# Reshaping a minibinder against Lactobacillus SecB

The binder covers an exposed strand edge and the neighbouring helices of SecB, a protein-export chaperone from Lactobacillus. The 78-residue minibinder pairs its first strand with that edge and lays its second helix alongside.

Target sequence: MNQESKISGFQFKNPILTKLNYNINPVGLKKIGNIQTNIRVDNSLKEKKEAIVALNLKMGNEDTAFALEIEMQSKFKWNKSFNANQIDNLLNQNAPALLLSYMRPLVSETTGYGFNSVMLPFIDFSNNSTNHE

Starting binder: DDDDDDEYVWIYFERVGGVWYLVLELDDEPYPIPPVPGAVPGDEELSPEIQQRAFNDFNQNAAPLIRRLRRRRRRRRR

Predicted starting complex, target first:
Amino acid sequence: MNQESKISGFQFKNPILTKLNYNINPVGLKKIGNIQTNIRVDNSLKEKKEAIVALNLKMGNEDTAFALEIEMQSKFKWNKSFNANQIDNLLNQNAPALLLSYMRPLVSETTGYGFNSVMLPFIDFSNNSTNHE
Amino acid sequence: DDDDDDEYVWIYFERVGGVWYLVLELDDEPYPIPPVPGAVPGDEELSPEIQQRAFNDFNQNAAPLIRRLRRRRRRRRR
């Protein structure tokens, strides 16, 4: 179909799991604290309208009842109609959010073998004032 | 052989009959998701704010939905 009604189109590959560390400390603090996220973007394929985006997520530390670190990544492609602002939104907001959705079942399953299953909350990557808890 | 077509997911917004949809496309088969929240029927443009909110809402369901749709397709192709 030769219609220009489709907008903001992008595609991604099935994410891959690149890191998963889970440690339990039975005498540690039960309150885990804030979830920490880090986004890494590899723009080496930018001229081909492609980038690799990785999301790293950490919760807990050596003093808490458990510590978990998980990292997932995927290749994202966008169409030539994307302007610079749309590309920035894709790589720094939409891609990390999509990667988070793949993390959620892995985190739930992994922590479920510990003291209790943890369901990752919605994380809005557009600003820091969104509901993390 | 270097790329597995089953690994790519295409996501976009499309207006059909005056209604805006977020569309998930797997193996060239589109799966329109119910009308974009906050979009006004008949509007010719979809604001960046509404687009981003629709993406945020979709992201919470993306992985399980994609996995469910891929299982359904494999059953039909067998």

All structures and outcomes here are computed, not measured. Mutations always refer to the binder, and each design is built on and compared with the baseline, the best design so far.

## The paired strand and its surroundings

The first design is E7A+L46H. In binder loops, E7 grazes target F12, K13 and N14, and L46 grazes target I7. The pair gives a lower predicted affinity. A7 keeps the same faint contacts, while H46 has no steady ones, so losing a hydrophobic side chain near target I7 may be the cost.

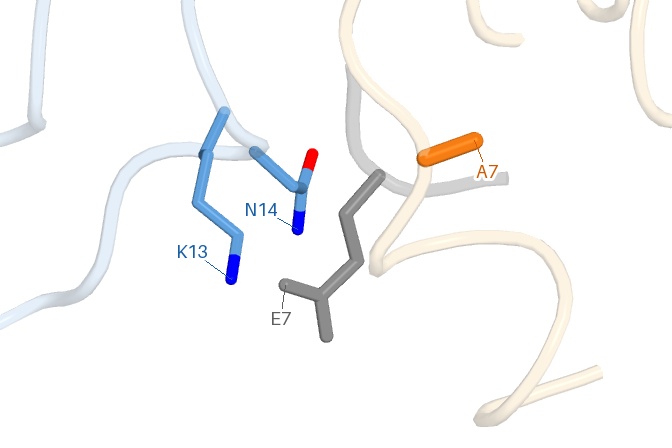
E7A beside target K13 and N14, with the old side chain gray, the new one orange and target residues blue. These views use one predicted model apiece and draw its polar contacts as dashes; only those that persist from model to model count as bonds in the text.

Next comes I11F+Q60L. Binder I11 pairs its backbone with target F10 and packs on F10, F12 and L98; helical Q60 rests on target F122. The changes render the modelled binder less sticky. F11 keeps the same partners, but L60 merely brushes target R104. Crowding by the ring or the lost F122 contact could be responsible.

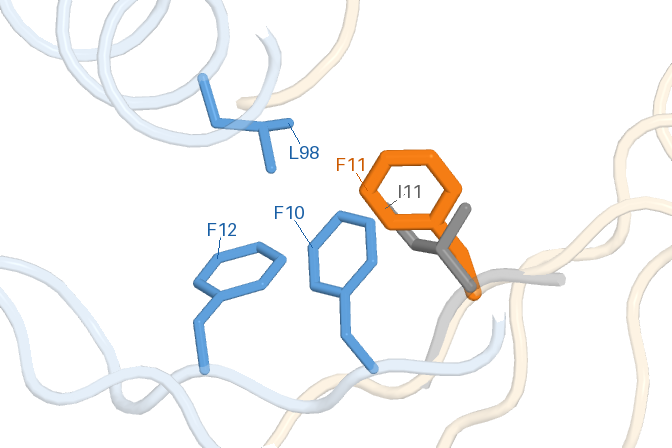
I11F with target F10, F12 and L98.

In E7N+W10T+N61H, binder E7 is peripheral, W10 lies against target F10 and Q11, and N61 has no steady partner. Grafting these onto the baseline leaves its predicted grip about the same. N7 gains a backbone hydrogen bond with target N14, and T10 hydrogen-bonds to Q11, perhaps offsetting the lost aromatic packing.

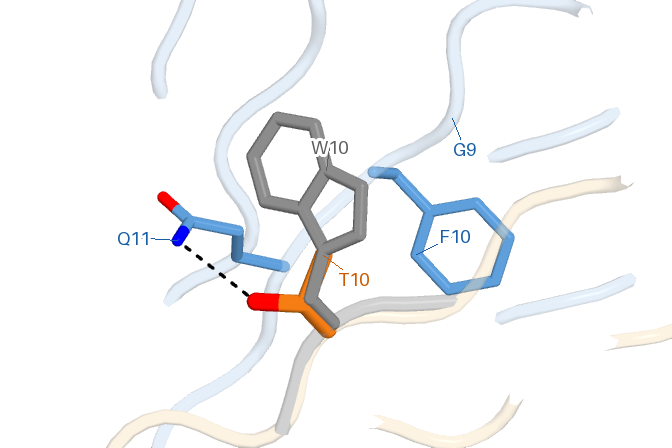
W10T with target G9, F10 and Q11.

I11L+L46K+Q51R alters the binder's hydrophobic strand contact, its loop near target I7 and its hydrogen bond to target S8. This variant is expected to bind far less avidly. The model cannot place it confidently, so no contacts are available to single out a cause.

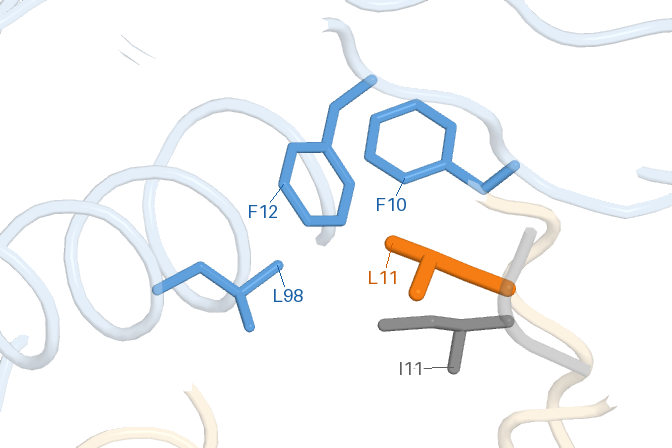
I11L with target F10, F12 and L98.

D6N+F13W changes binder D6, which has no steady contact, and F13, which pairs with target I7 and packs on I7 and S8. In predicted binding, the advantage goes to the baseline. W13 keeps I7 but loses S8; the larger ring may fit this edge poorly.

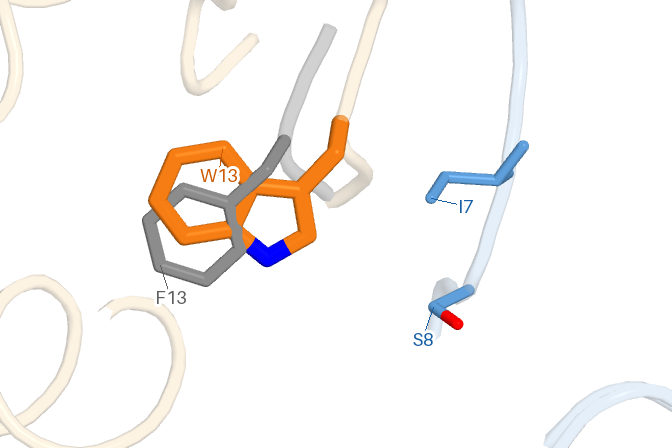
F13W with target I7 and S8.

## The second helix and the strand's flanks

P48E+N59A changes the binder's second helix. P48 makes no steady contact, while N59 packs on target A97 and L98 and hydrogen-bonds through its backbone to S101. The variant greatly improves predicted binding, and both mutations join the baseline. E48 hydrogen-bonds to target N83 and N85 and packs on Q86; A59 sits against N94, A97 and L98. Binder Q51 and F55 also reach target Q86 and F82, respectively. A polar anchor and a smaller side chain plausibly reseat the helix, though their shares cannot be separated.

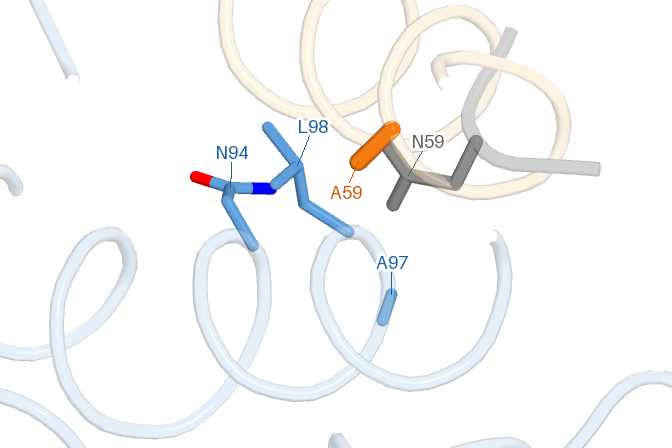
N59A with target N94, A97 and L98.

R15K+V16N sits at the end of the binder strand, where R15 pairs with target S5 and V16 skims E4. Computed affinity is essentially conserved. K15 only grazes S5 and N16 has no steady contact, suggesting that this end contributes little.

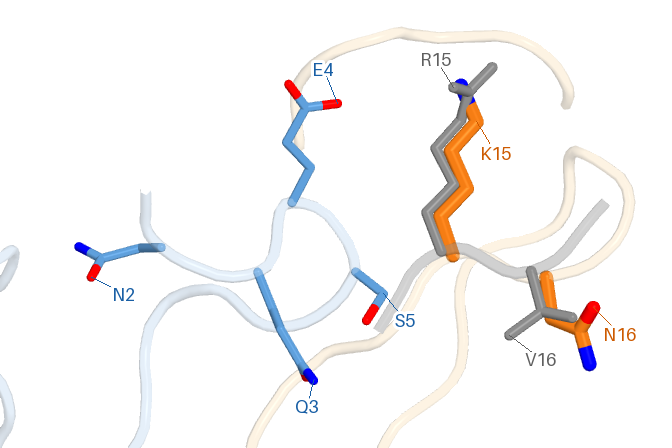
R15K+V16N with target N2, Q3, E4 and S5.

In E7N+Y8I+N61H, binder E7 remains peripheral, Y8 packs on target K13, and N61 now touches target F122. The modelled binder is no more or less sticky. N7 forms a backbone bond with target N14, I8 packs on Q11 and H61 retains F122, so these contacts seem adaptable.

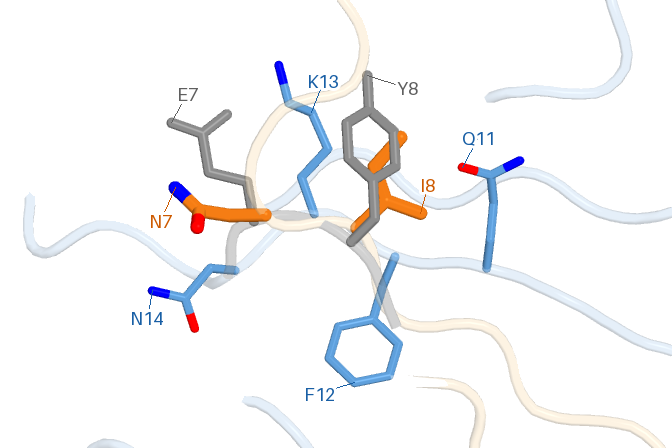
E7N+Y8I with target Q11, F12, K13 and N14.

A59K+Q60Y+I66V changes three helix contacts: A59 against target N94, A97 and L98, Q60 against F122 and the I123 backbone, and I66 against F12. The combination sharply loosens the predicted grip. K59 touches target A97 and F122, Y60 loses the I123 bond and V66 leaves F12. Binder E48 also loses target N83 and Q86, suggesting that the long, charged lysine displaces the helix.

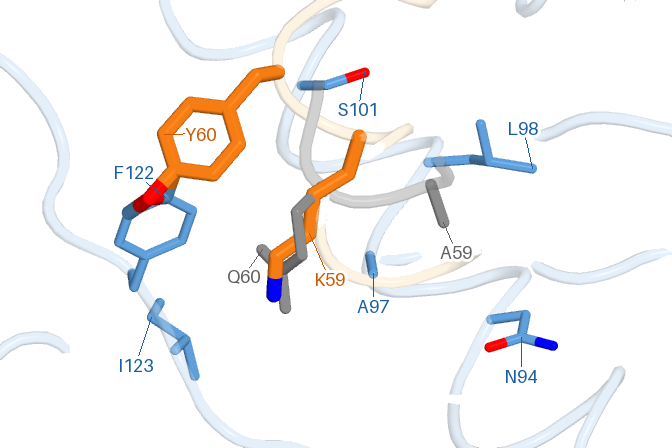
A59K+Q60Y with target N94, A97, L98, S101, F122 and I123.

In W20V+Q51H+Q52L, binder W20 packs on target I7, Q51 hydrogen-bonds to S8 and Q86, and Q52 packs on N89 and bonds to Q93. The variant is expected to bind much less avidly. V20 still reaches target I7, but H51 and L52 lose the hydrogen bonds. Glutamine probably suits this polar patch better, although removing the tryptophan could also matter.

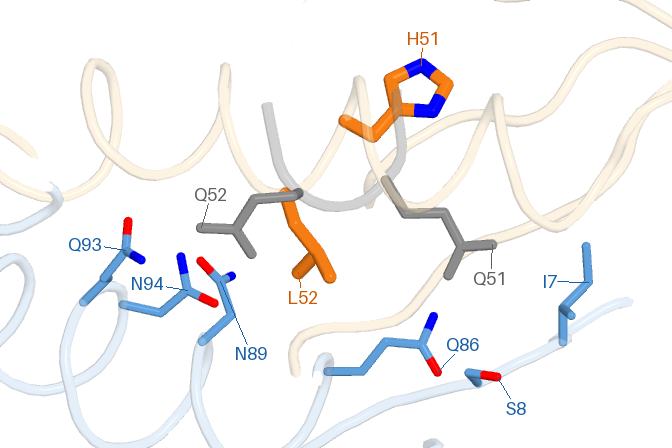
Q51H+Q52L with target I7, S8, Q86, N89, Q93 and N94.

A59I+R70V replaces the binder alanine facing target N94, A97 and L98, and the arginine bonded to target N14. The prediction favors the baseline by a wide margin. I59 reaches target F10, but V70 loses N14, and the helix loses contacts with target Q86 and F82. Added bulk at 59 may again shift the helix.

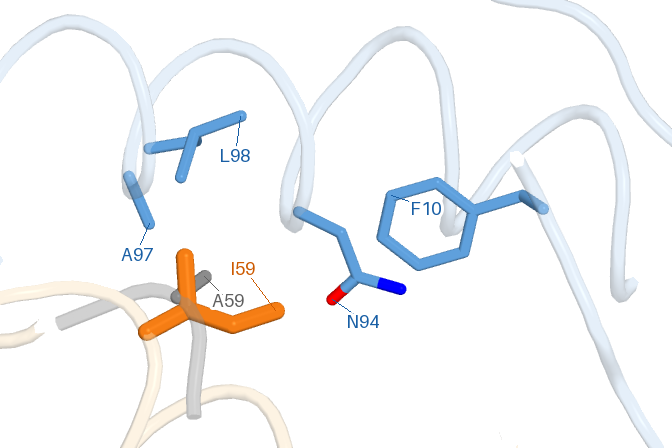
A59I with target F10, N94, A97 and L98.

## Along the target's strand edge

In D6T+F13I+R15K, binder D6 lacks a steady partner, F13 pairs with target I7 and S8, and R15 pairs with S5. The variant does essentially nothing to predicted binding. I13 keeps the backbone bond to S8, and K15 skims target E4 and S5. Position 13 apparently needs no aromatic ring.

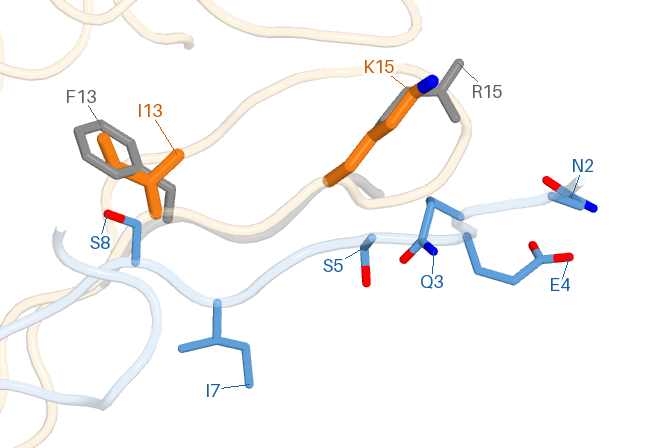
F13I+R15K with target N2, Q3, E4, S5, I7 and S8.

E14K+F58H changes binder E14, which packs on target K6, and F58, which packs on target F12. Predicted affinity is severely compromised. K14 only brushes target E4 and S5, and H58 has no steady contact. Placing a positive charge near a lysine and making a hydrophobic contact more polar are both plausible penalties.

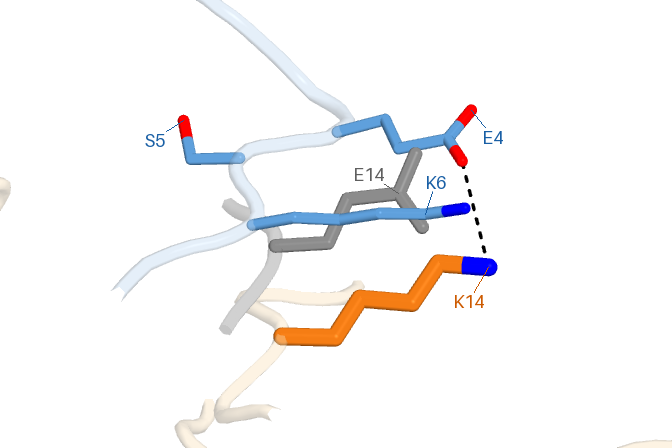
E14K with target E4, S5 and K6.

F13M+I66M+R70E alters the binder's contacts with target I7 and S8, F12, and N14, respectively. The modelled binder is about as sticky as before. M13 pairs with and packs on I7, M66 touches target F12 and Y102, and E70 loses N14. Flexible methionines seem to fit, and the N14 bond looks dispensable.

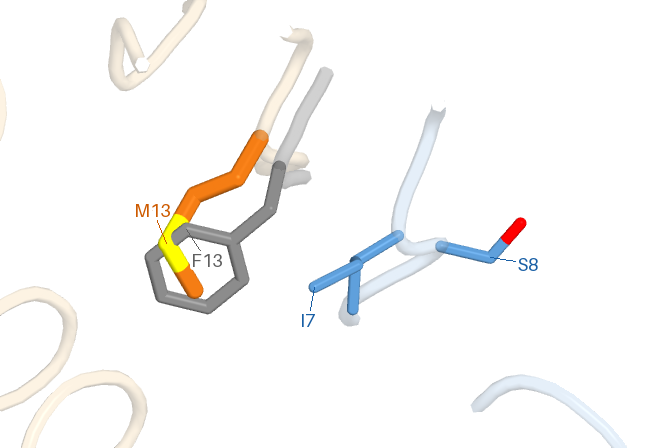
F13M with target I7 and S8.

In E7N+I11V+P34R, binder E7 grazes target F12 through N14, I11 pairs with and packs on target F10, and P34 has no steady contact. The combination improves the predicted grip, and all three mutations enter the baseline. V11 holds the backbone bond and packs on both F10 and F12; N7 stays peripheral and R34 has no steady partner. Binder Y12 and W20 gain packing, while Q51 loses its hydrogen bonds. The compact, strand-favoring valine may seat the edge better, but it is not tested alone.

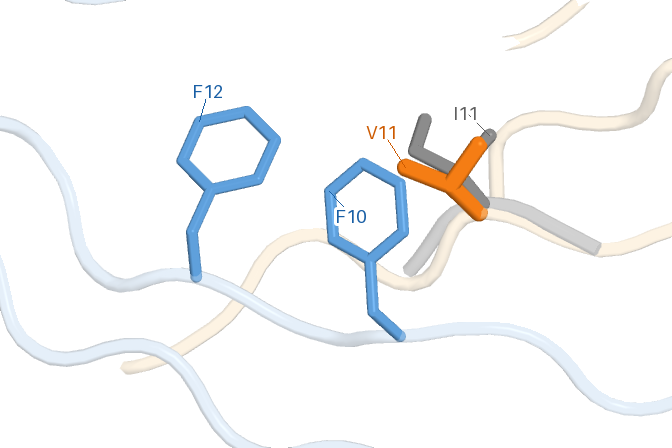
I11V with target F10 and F12.

## The helix face over target L98

A59Y+A62V replaces two binder alanines: both touch target L98, and A59 also touches N94 and A97. Much less avid binding is expected. Y59 adds contacts with target F10 and S101, and V62 keeps L98, but binder Y12, R15 and W20 lose contacts along the target strand. The extra volume probably disturbs how helix and strand fit together.

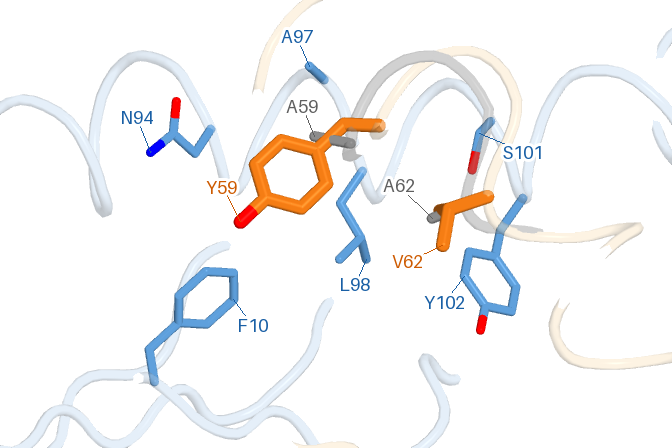
A59Y+A62V with target F10, N94, A97, L98, S101 and Y102.

G17D+A62L+R67L changes binder G17, which skims target E4, A62, which packs on L98, and R67, which skims P105. In predicted binding, the baseline has a large advantage. D17 and L67 make no steady contacts. L62 reaches target F12 and L98 while binder F58 loses both, suggesting that the leucine crowds out its neighbor.

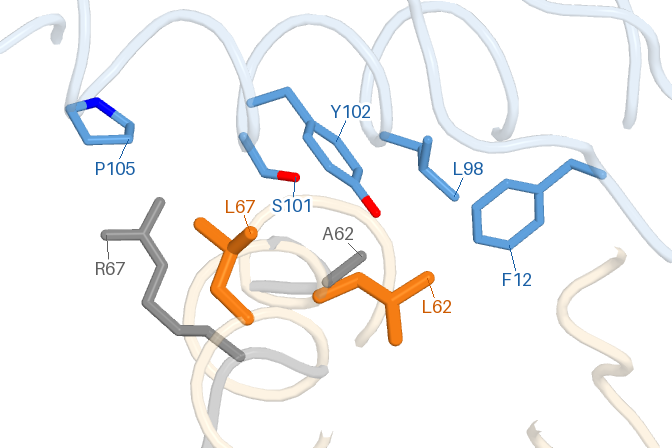
A62L+R67L with target F12, L98, S101, Y102 and P105.

## The whole interface

The best design carries E7N+I11V+P34R+P48E+N59A. Its modelled interface is confident, and its predicted binding is far better than the starting binder's.

Final sequence: DDDDDDNYVWVYFERVGGVWYLVLELDDEPYPIRPVPGAVPGDEELSEEIQQRAFNDFAQNAAPLIRRLRRRRRRRRR

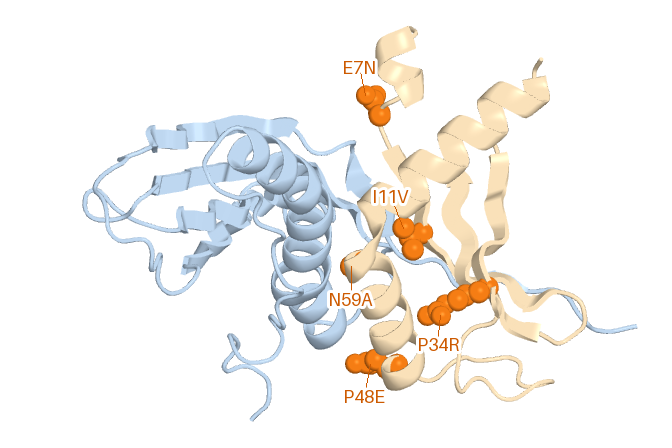
The final complex, with the target pale blue, the binder pale orange and side chains that differ from the start as orange spheres.

The predictions favor a binder strand whose positions 9, 11 and 13 pair with target F12, F10 and I7. They favor compact valine at binder 11 and accept phenylalanine, isoleucine or methionine at 13, with glutamate at 14 beside target K6. Binder positions 8, 10, 15, 16 and 70 appear more forgiving.

On the binder helix, they favor glutamate at 48 and glutamine at 52 for the target's polar patch from N83 to Q93, with glutamine retained at 51. Aromatic F55 and F58 cover target F10 and neighboring hydrophobic residues, and alanines at 59 and 62 allow a close approach to target L98.

Since mutations come in groups, individual preferences remain inferences. The predictions argue most consistently against bulk at binder 59 and 62, and also disfavor phenylalanine or leucine at 11, tryptophan at 13, lysine at 14 and histidine at 58.